# Fitting a nanobody to a bacterial endonuclease

How does a binder cover exposed nonpolar side chains without stripping water from the charged groups beside them? This site on a bacterial endonuclease poses that problem, mixing leucine, valine and aromatic rings with glutamate, lysine and arginine. The binder is a nanobody (VHH). All structures and binding effects here are computed rather than measured, and may be mistaken.

Target sequence: MQKYSVYVMASKSRTLYTGVTNDLERRVHEHKQKMGSKFASRYNINQLVYYEHYSDIRDAIAREKQIKSWRRAKKLALIESVNPEWQDLTIGWYG

Starting nanobody: QVQLVESGGGVVQPGRSLRLSCAASGFTAETLYMGWYRQAPGKQRELVASILSINGTKNYADSVKGRFTISRDNSKNTMYLQMNSLKPEDTAVYYCARVVLELDPDGMPYAYWGQGTQVTVSS

Predicted starting complex, target first:
């Protein structure tokens, strides 16, 4: 079953990047290696701070667009609703 | 239906221990976050301890670090709070909470709360 992820990356200063992918672990690894996005690479946006899973690509794309359209304060509220300490959610993913 | 049920509260003397349980049932959406909160009379509800469901990372309020331990038993769909070395300042109603991937009309994940269990620490 194909799984799609809508995710939010952050820098230490909480500059945010929202994306969608069919392979979250690989995509986040690309961000950490500065390979995933010119914007994210330029600003060291390499910490995964939020994600959601969807089975339908159309739902994932719509959700990504919805989150991207939000003002910063609402994006912060979303992240803090499940990750109030702003932890990198990839702890233990990479050996 | 969806329920969170706290148990294990009571009246104890300072320095004693209690273990709170939060049994969950009826959840079908992915759980993103689990936590214990407390509210003393006249004060705001505060985070005590949490588990990020994704990687199991735990977090504790400074006032309880070293004394309280959060844990979970996935086979029983139950979260625990072991409270050691209790102080009168720990007196509060304790609530468990879950945030799940069920979106409200504003696009925010929905939070479910238990009814609360009273913990009273007095001499």
């Amino acid at each position: 079953m194909q799984k799609y992820s809508v995710y939010v990356m952050a820098s230490k200063s909480r500059t945010l990047y929202t994306g969608v992918t069919n392979d979250l672990e690989r995509r986040v690894h690309e961000h950490k290696q500065k390979m995933g996005s010119k914007f994210a690479s330029r600003y060291n946006i390499n910490q995964l701070v939020y994600y959601e899973h969807y089975s339908d690509i159309r739902d994932a794309i719509a959700r990504e667009k919805q989150i991207k359209s939000w003002r910063r304060a609402k994006k912060l509220a979303l992240i803090e609703s499940v990750n109030p300490e702003w932890q990198d959610l990839t702890i233990g993913w990479y050996g | 239906q969806v329920q969170l049920v706290e148990s294990g509260g009571g009246v104890v003397q300072p320095g004693r221990s209690l273990r709170l349980s939060c049994a969950a049932s009826g959840f079908t959406a992915e759980t993103l976050y689990m936590g214990w909160y407390r509210q003393a009379p006249g004060k705001q509800r505060e985070l005590v301890a949490s588990i990020l469901s994704i990687n199991g990372t735990k977090n504790y309020a400074d006032s309880v670090k070293g004394r309280f331990t959060i844990s979970r038993d996935n086979s029983k769909n139950t979260m625990y709070l072991q409270m050691n070395s209790l102080k009168p300042e720990d007196t509060a109603v304790y609530y468990c909470a879950r945030v799940v991937l069920e979106l409200d009309p504003d696009g925010m994940p929905y939070a479910y709360w238990g009814q609360g269990t009273q913990v009273t620490v007095s001499s």

Numbering runs sequentially along each chain, without an antibody scheme. Of the nanobody's three binding loops, CDR1 starts against target V82 and P84, CDR2 reaches target Y51 and the loop from N83 to L89, and CDR3 lies mainly along the helices bearing target R63 and L78. Each trial mutates the current lead, the best design so far, and is compared with it.

## CDR1 and the polar parts of the site

Problem: What does moving a side-chain branch do, with L32->I in CDR1?

Solution: The variant underperforms in silico, so leucine stays. L32 rests against target V82, whereas the isoleucine variant cannot be placed reliably. Since the two are isomers, shape probably matters here as well as hydrophobicity.

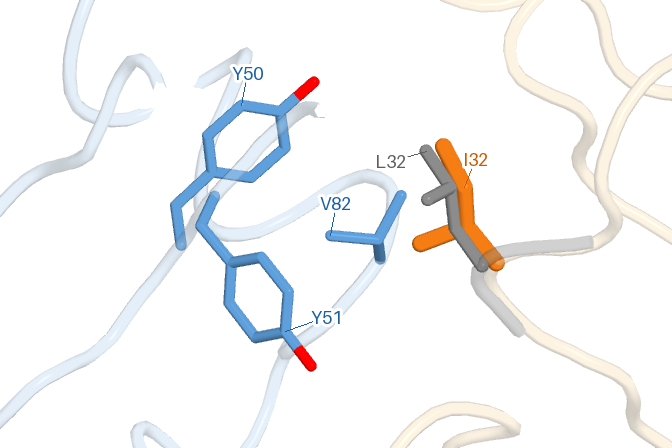
L32->I beside target Y50, Y51 and V82, with the old side chain gray, the new one orange and target residues blue. Throughout, dashed lines are the polar contacts of just the one model drawn; the discussion ignores those that don't recur across predictions.

Problem: How does N59->Y fare in CDR2?

Solution: It is predicted to bind better and becomes the current lead. Both residues lie against target E85. The ring may cover more of the glutamate's carbon chain while keeping a polar tip.

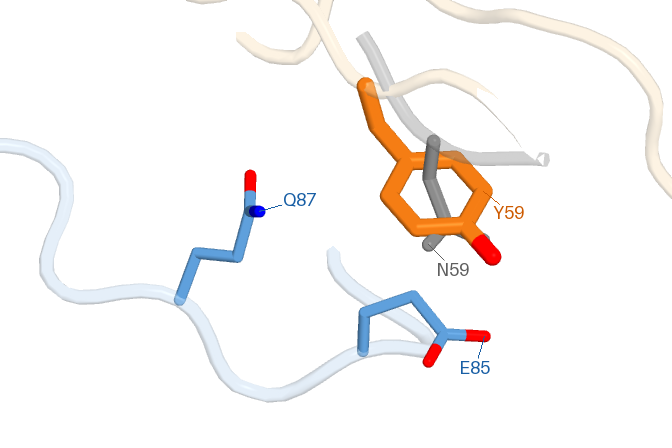
N59->Y near target E85 and Q87.

Problem: What if D106->F trades a CDR3 charge for a ring?

Solution: The prediction is about the same, and D106 stays. Either residue hydrogen-bonds to target K74 through its own backbone, which suggests that the side chain contributes little.

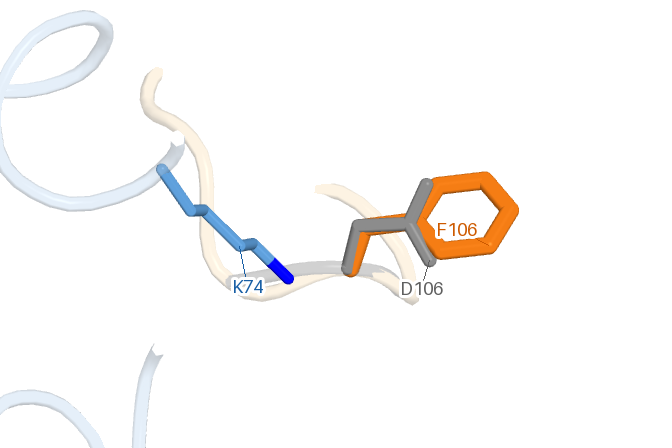
D106->F beside target K74.

Problem: And a flexible chain in place of a ring, Y33->M in CDR1?

Solution: This outperforms in silico and is carried forward. Tyrosine touches target V82 and P84; methionine keeps only V82, while binder T57 gains a hydrogen bond to the target L89 backbone. The slimmer chain may let CDR2 settle more favorably.

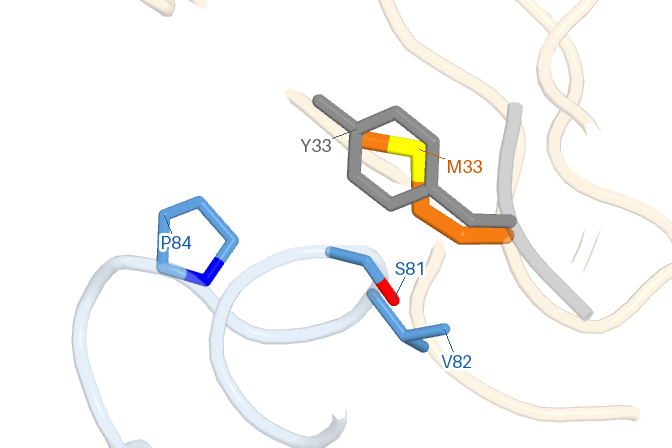
Y33->M with target S81, V82 and P84.

## CDR2 between strand and loop

Problem: With M33 in place, what does the reversal Y59->N do?

Solution: Predicted binding worsens, so Y59 remains. Tyrosine lies against target E85 and Q87; asparagine keeps E85 and hydrogen-bonds to Q87. Binder L52 gains contact with target N83, but binder E30 leaves target H53 and T57 loses its bond to L89. Both directions of this swap favor the ring.

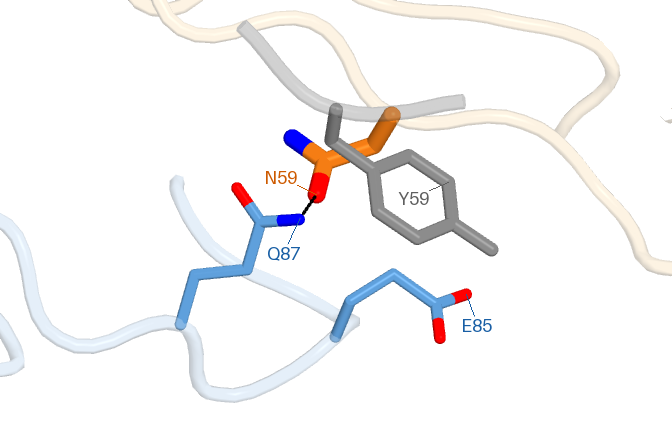
Y59->N near target E85 and Q87.

Problem: What happens when N55->G removes a side chain?

Solution: The designs are about level in silico, and the current lead keeps N55. Asparagine only grazes target W93, and glycine grazes Y51 and W93, so there seems little to lose. Binder L52 picks up target N83 as framework L47 parts from target P84.

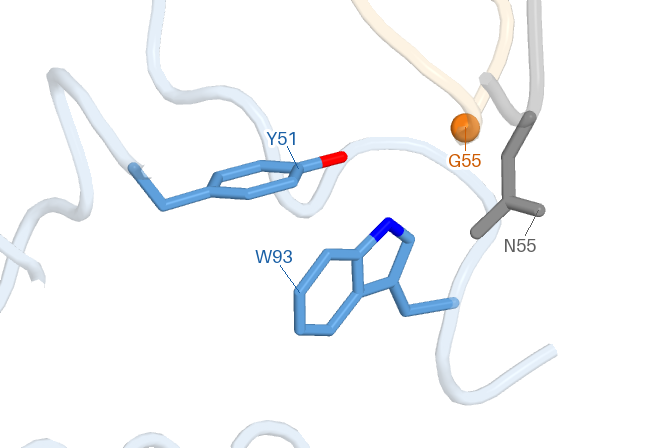
N55->G with target Y51 and W93.

Problem: How does the more hydrophobic S53->V compare?

Solution: It underperforms in silico and is dropped. Serine sits against target Y51, while valine finds no lasting partner. Binder L52 gains target N83, the bond to the L89 backbone passes from binder T57 to N55, and Y59 loses target Q87. Branching close to the backbone may shift the loop.

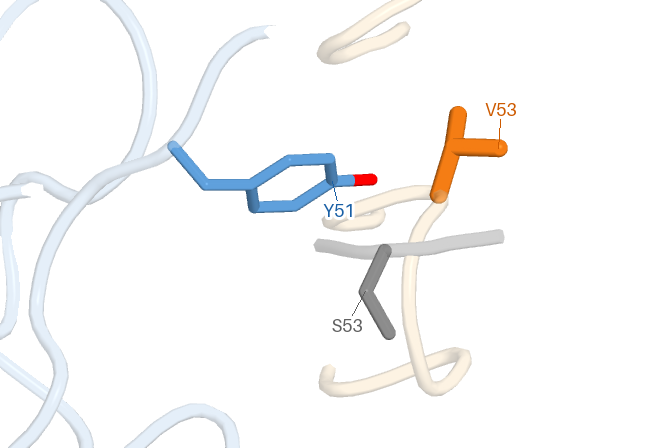
S53->V beside target Y51.

Problem: What about a long, charged chain, T57->K?

Solution: The variant is predicted to bind worse, and T57 stays. Lysine reaches target I91 but gives up threonine's hydrogen bond to the L89 backbone. Binder N55 takes over that bond, and Y59 again loses target Q87. A short polar residue appears to fit this loop more closely.

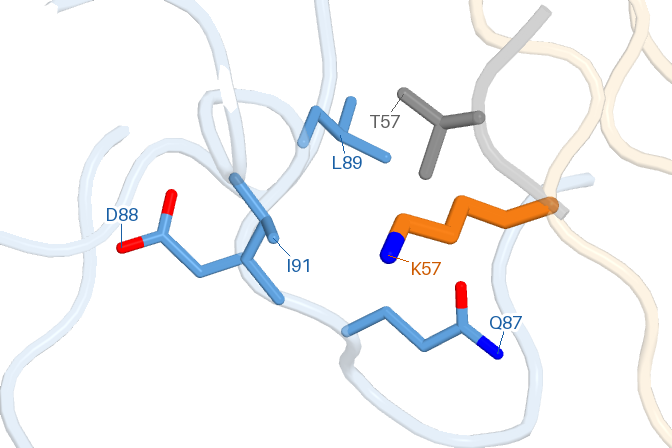
T57->K with target Q87, D88, L89 and I91.

## The helical face and its surroundings

Problem: What does G107->Y do in CDR3?

Solution: It underperforms by a wide margin in silico, so glycine stays. The G107 backbone hydrogen-bonds to target R63, and with tyrosine no dependable complex emerges. There may be no room for a ring, or the loop may need backbone angles that favor glycine.

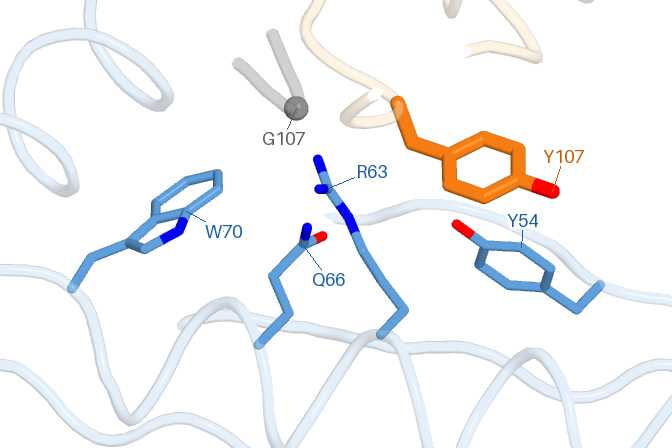
G107->Y among target Y54, R63, Q66 and W70.

Problem: How does CDR3 respond to V99->Y + G107->R + P109->S?

Solution: Predicted binding is far worse, and none is kept. In the current lead, V99 meets target V82, G107 bonds to R63 and P109 rests on L78; the variant's placement is uncertain. Losing glycine could suffice, given the previous trial, but the effects cannot be separated.

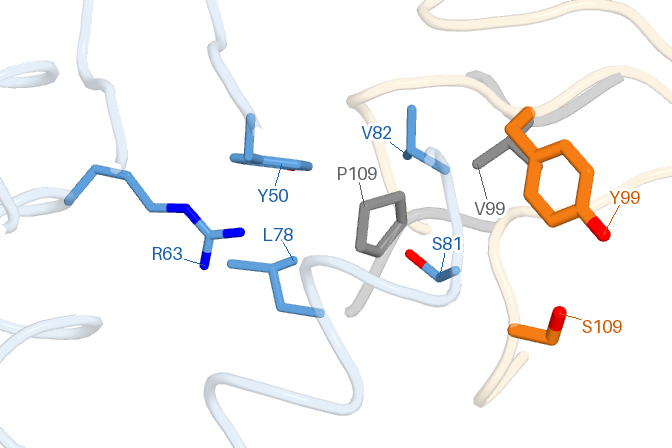
V99->Y + P109->S, laid onto the earlier design's pose, with target Y50, R63, L78, S81 and V82.

Problem: What about tyrosines in both CDR2 and CDR3, L52->Y + S53->Y + P109->Y?

Solution: The combination heavily underperforms in silico and is set aside. Beforehand, L52 touches target Q87 and L89, S53 touches Y51, and P109 touches L78. Afterward, the model offers no trustworthy arrangement. Crowding is plausible, though no single ring can be blamed.

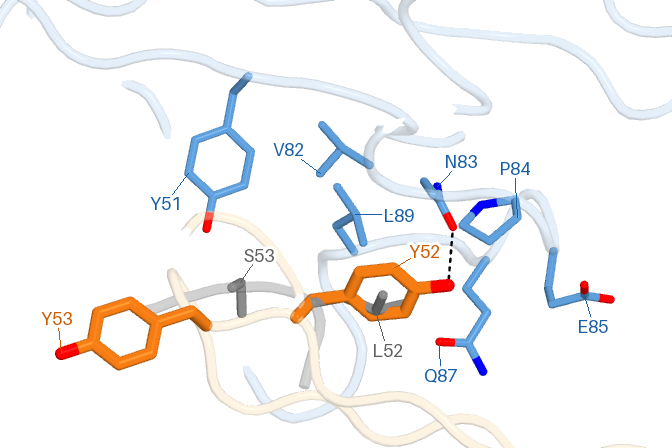
L52->Y + S53->Y near target Y51, V82, N83, Q87 and L89.

Problem: What follows from placing an acid in CDR3 with M108->D?

Solution: It is predicted to bind far worse, so M108 stays. Methionine nestles among target W70, A77 and L78, whereas the aspartate variant has no well-defined binding mode. A short carboxylate would likely pay heavily to shed water against this nonpolar patch.

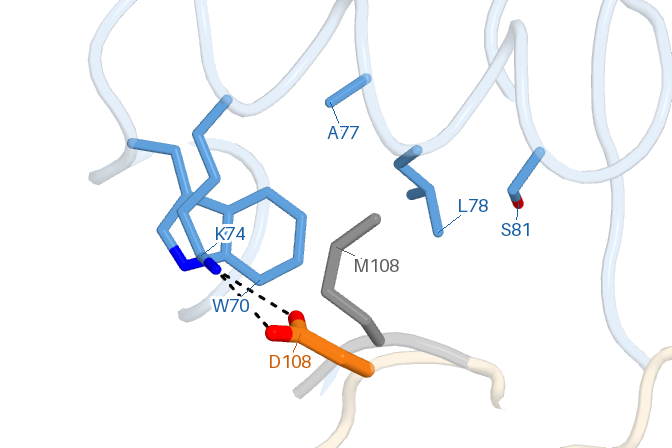
M108->D with target W70, K74, A77, L78 and S81.

Problem: How does L103->Y, in the same loop, compare?

Solution: It falls far behind in silico, and leucine remains. L103 lies against target R63; with tyrosine, the complex cannot be modelled with confidence. Aromatic rings often pair well with arginine, but this space may suit only the smaller side chain.

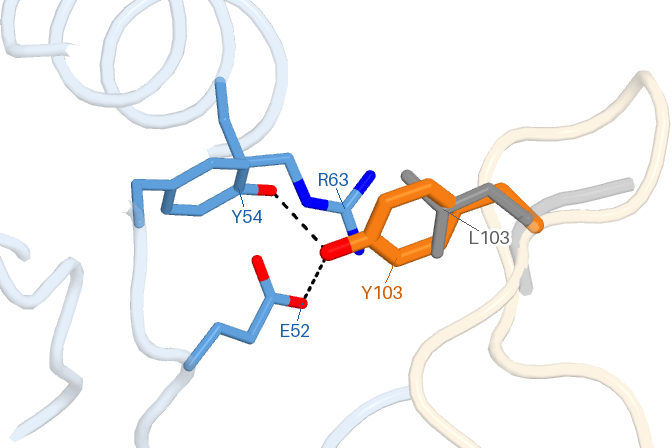
L103->Y near target E52, Y54 and R63.

## The strand contacts and the CDR3 surface

Problem: What do the CDR2 mutations L52->I + I54->M + N55->G do together?

Solution: They outperform the current lead in silico and are all carried forward. I52 keeps target L89 and trades Q87 for V82 and N83. M54 settles against target Y51 and H53, which isoleucine only brushes. Where N55 grazes target W93, the G55 backbone hydrogen-bonds to Y51, and binder E30 gains a bond to the target H53 backbone. N55->G alone is neutral, so the gain presumably needs one or both of the other mutations.

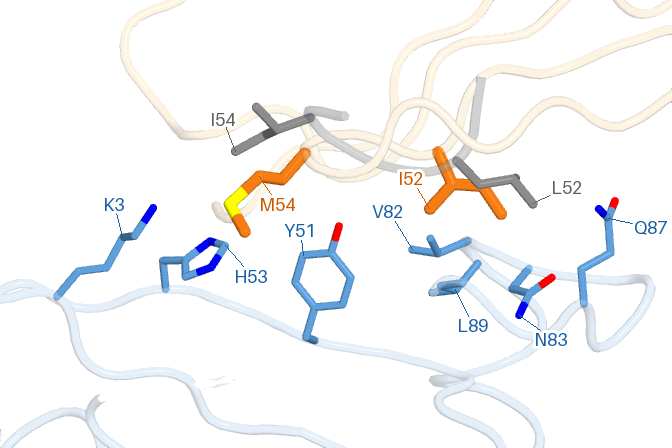
L52->I + I54->M with target Y51, H53, V82, N83, Q87 and L89.

Problem: What does reversing a CDR3 charge do, with D106->K?

Solution: Predicted binding hardly moves, and D106 is retained. The backbone bond to target K74 persists despite the like charge. With acid, base and aromatic ring performing similarly, the backbone seems to do the work.

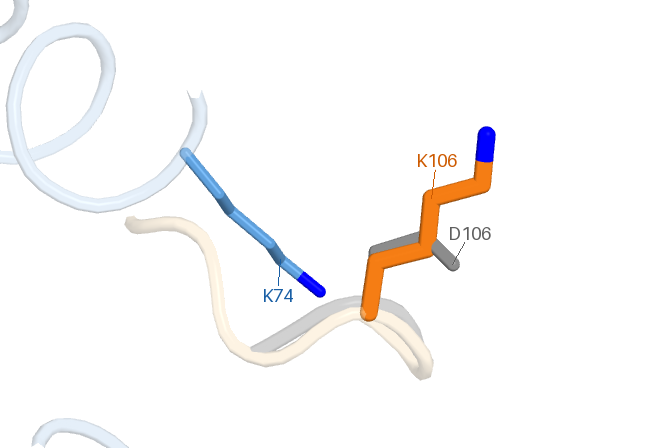
D106->K beside target K74.

Problem: And adding a charge farther along CDR3, with A111->K?

Solution: This is predicted to bind better and becomes the current lead. Neither residue holds a consistent contact with the target, although binder V99 regains contact with target V82. The effect may be indirect; the contacts do not clearly explain it.

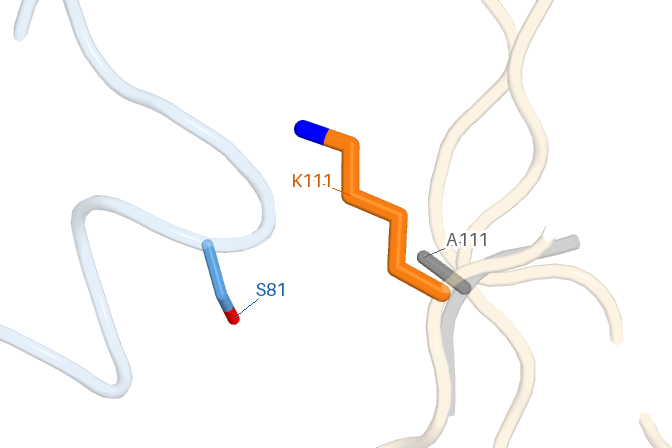
A111->K near target S81.

## The whole interface

The best design in this series carries Y33->M + L52->I + I54->M + N55->G + N59->Y + A111->K. It far outperforms the start in silico, and its interface is modelled with confidence.

Final nanobody: QVQLVESGGGVVQPGRSLRLSCAASGFTAETLMMGWYRQAPGKQRELVASIISMGGTKYYADSVKGRFTISRDNSKNTMYLQMNSLKPEDTAVYYCARVVLELDPDGMPYKYWGQGTQVTVSS

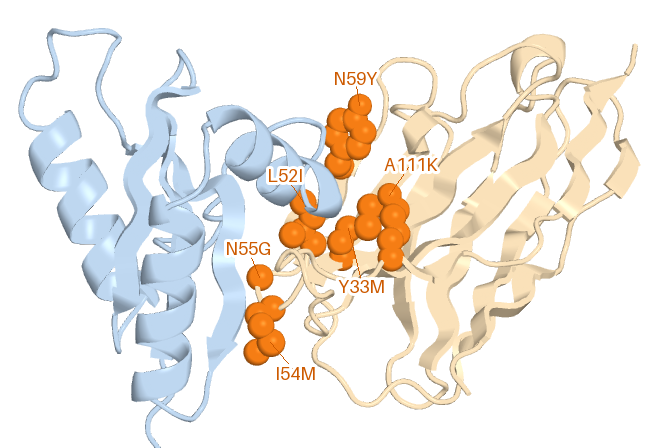
The final complex, with the target pale blue, the binder pale orange and side chains that differ from the start as orange spheres.

What does this target want? Along its helices, the predictions favor closely fitted nonpolar side chains: binder L32, M33 and V99 around target V82, M108 against W70, A77 and L78, and P109 on L78. At target R63, they favor leucine at binder position 103 and glycine, bonding through its backbone, at 107.

In CDR2, they favor small S53 and the combination of I52, M54 and G55, spanning target Y51, H53 and L89. Short, polar T57 bonds to the target L89 backbone, and aromatic Y59 covers target E85 and Q87. In CDR3, position 106 tolerates varied side chains, and lysine at 111 is favored for unclear reasons.

The predictions discourage isoleucine at binder position 32, valine at 53, lysine at 57 and, most strongly, tyrosine at 103, bulk at 107, an acid at 108 and several new rings at once.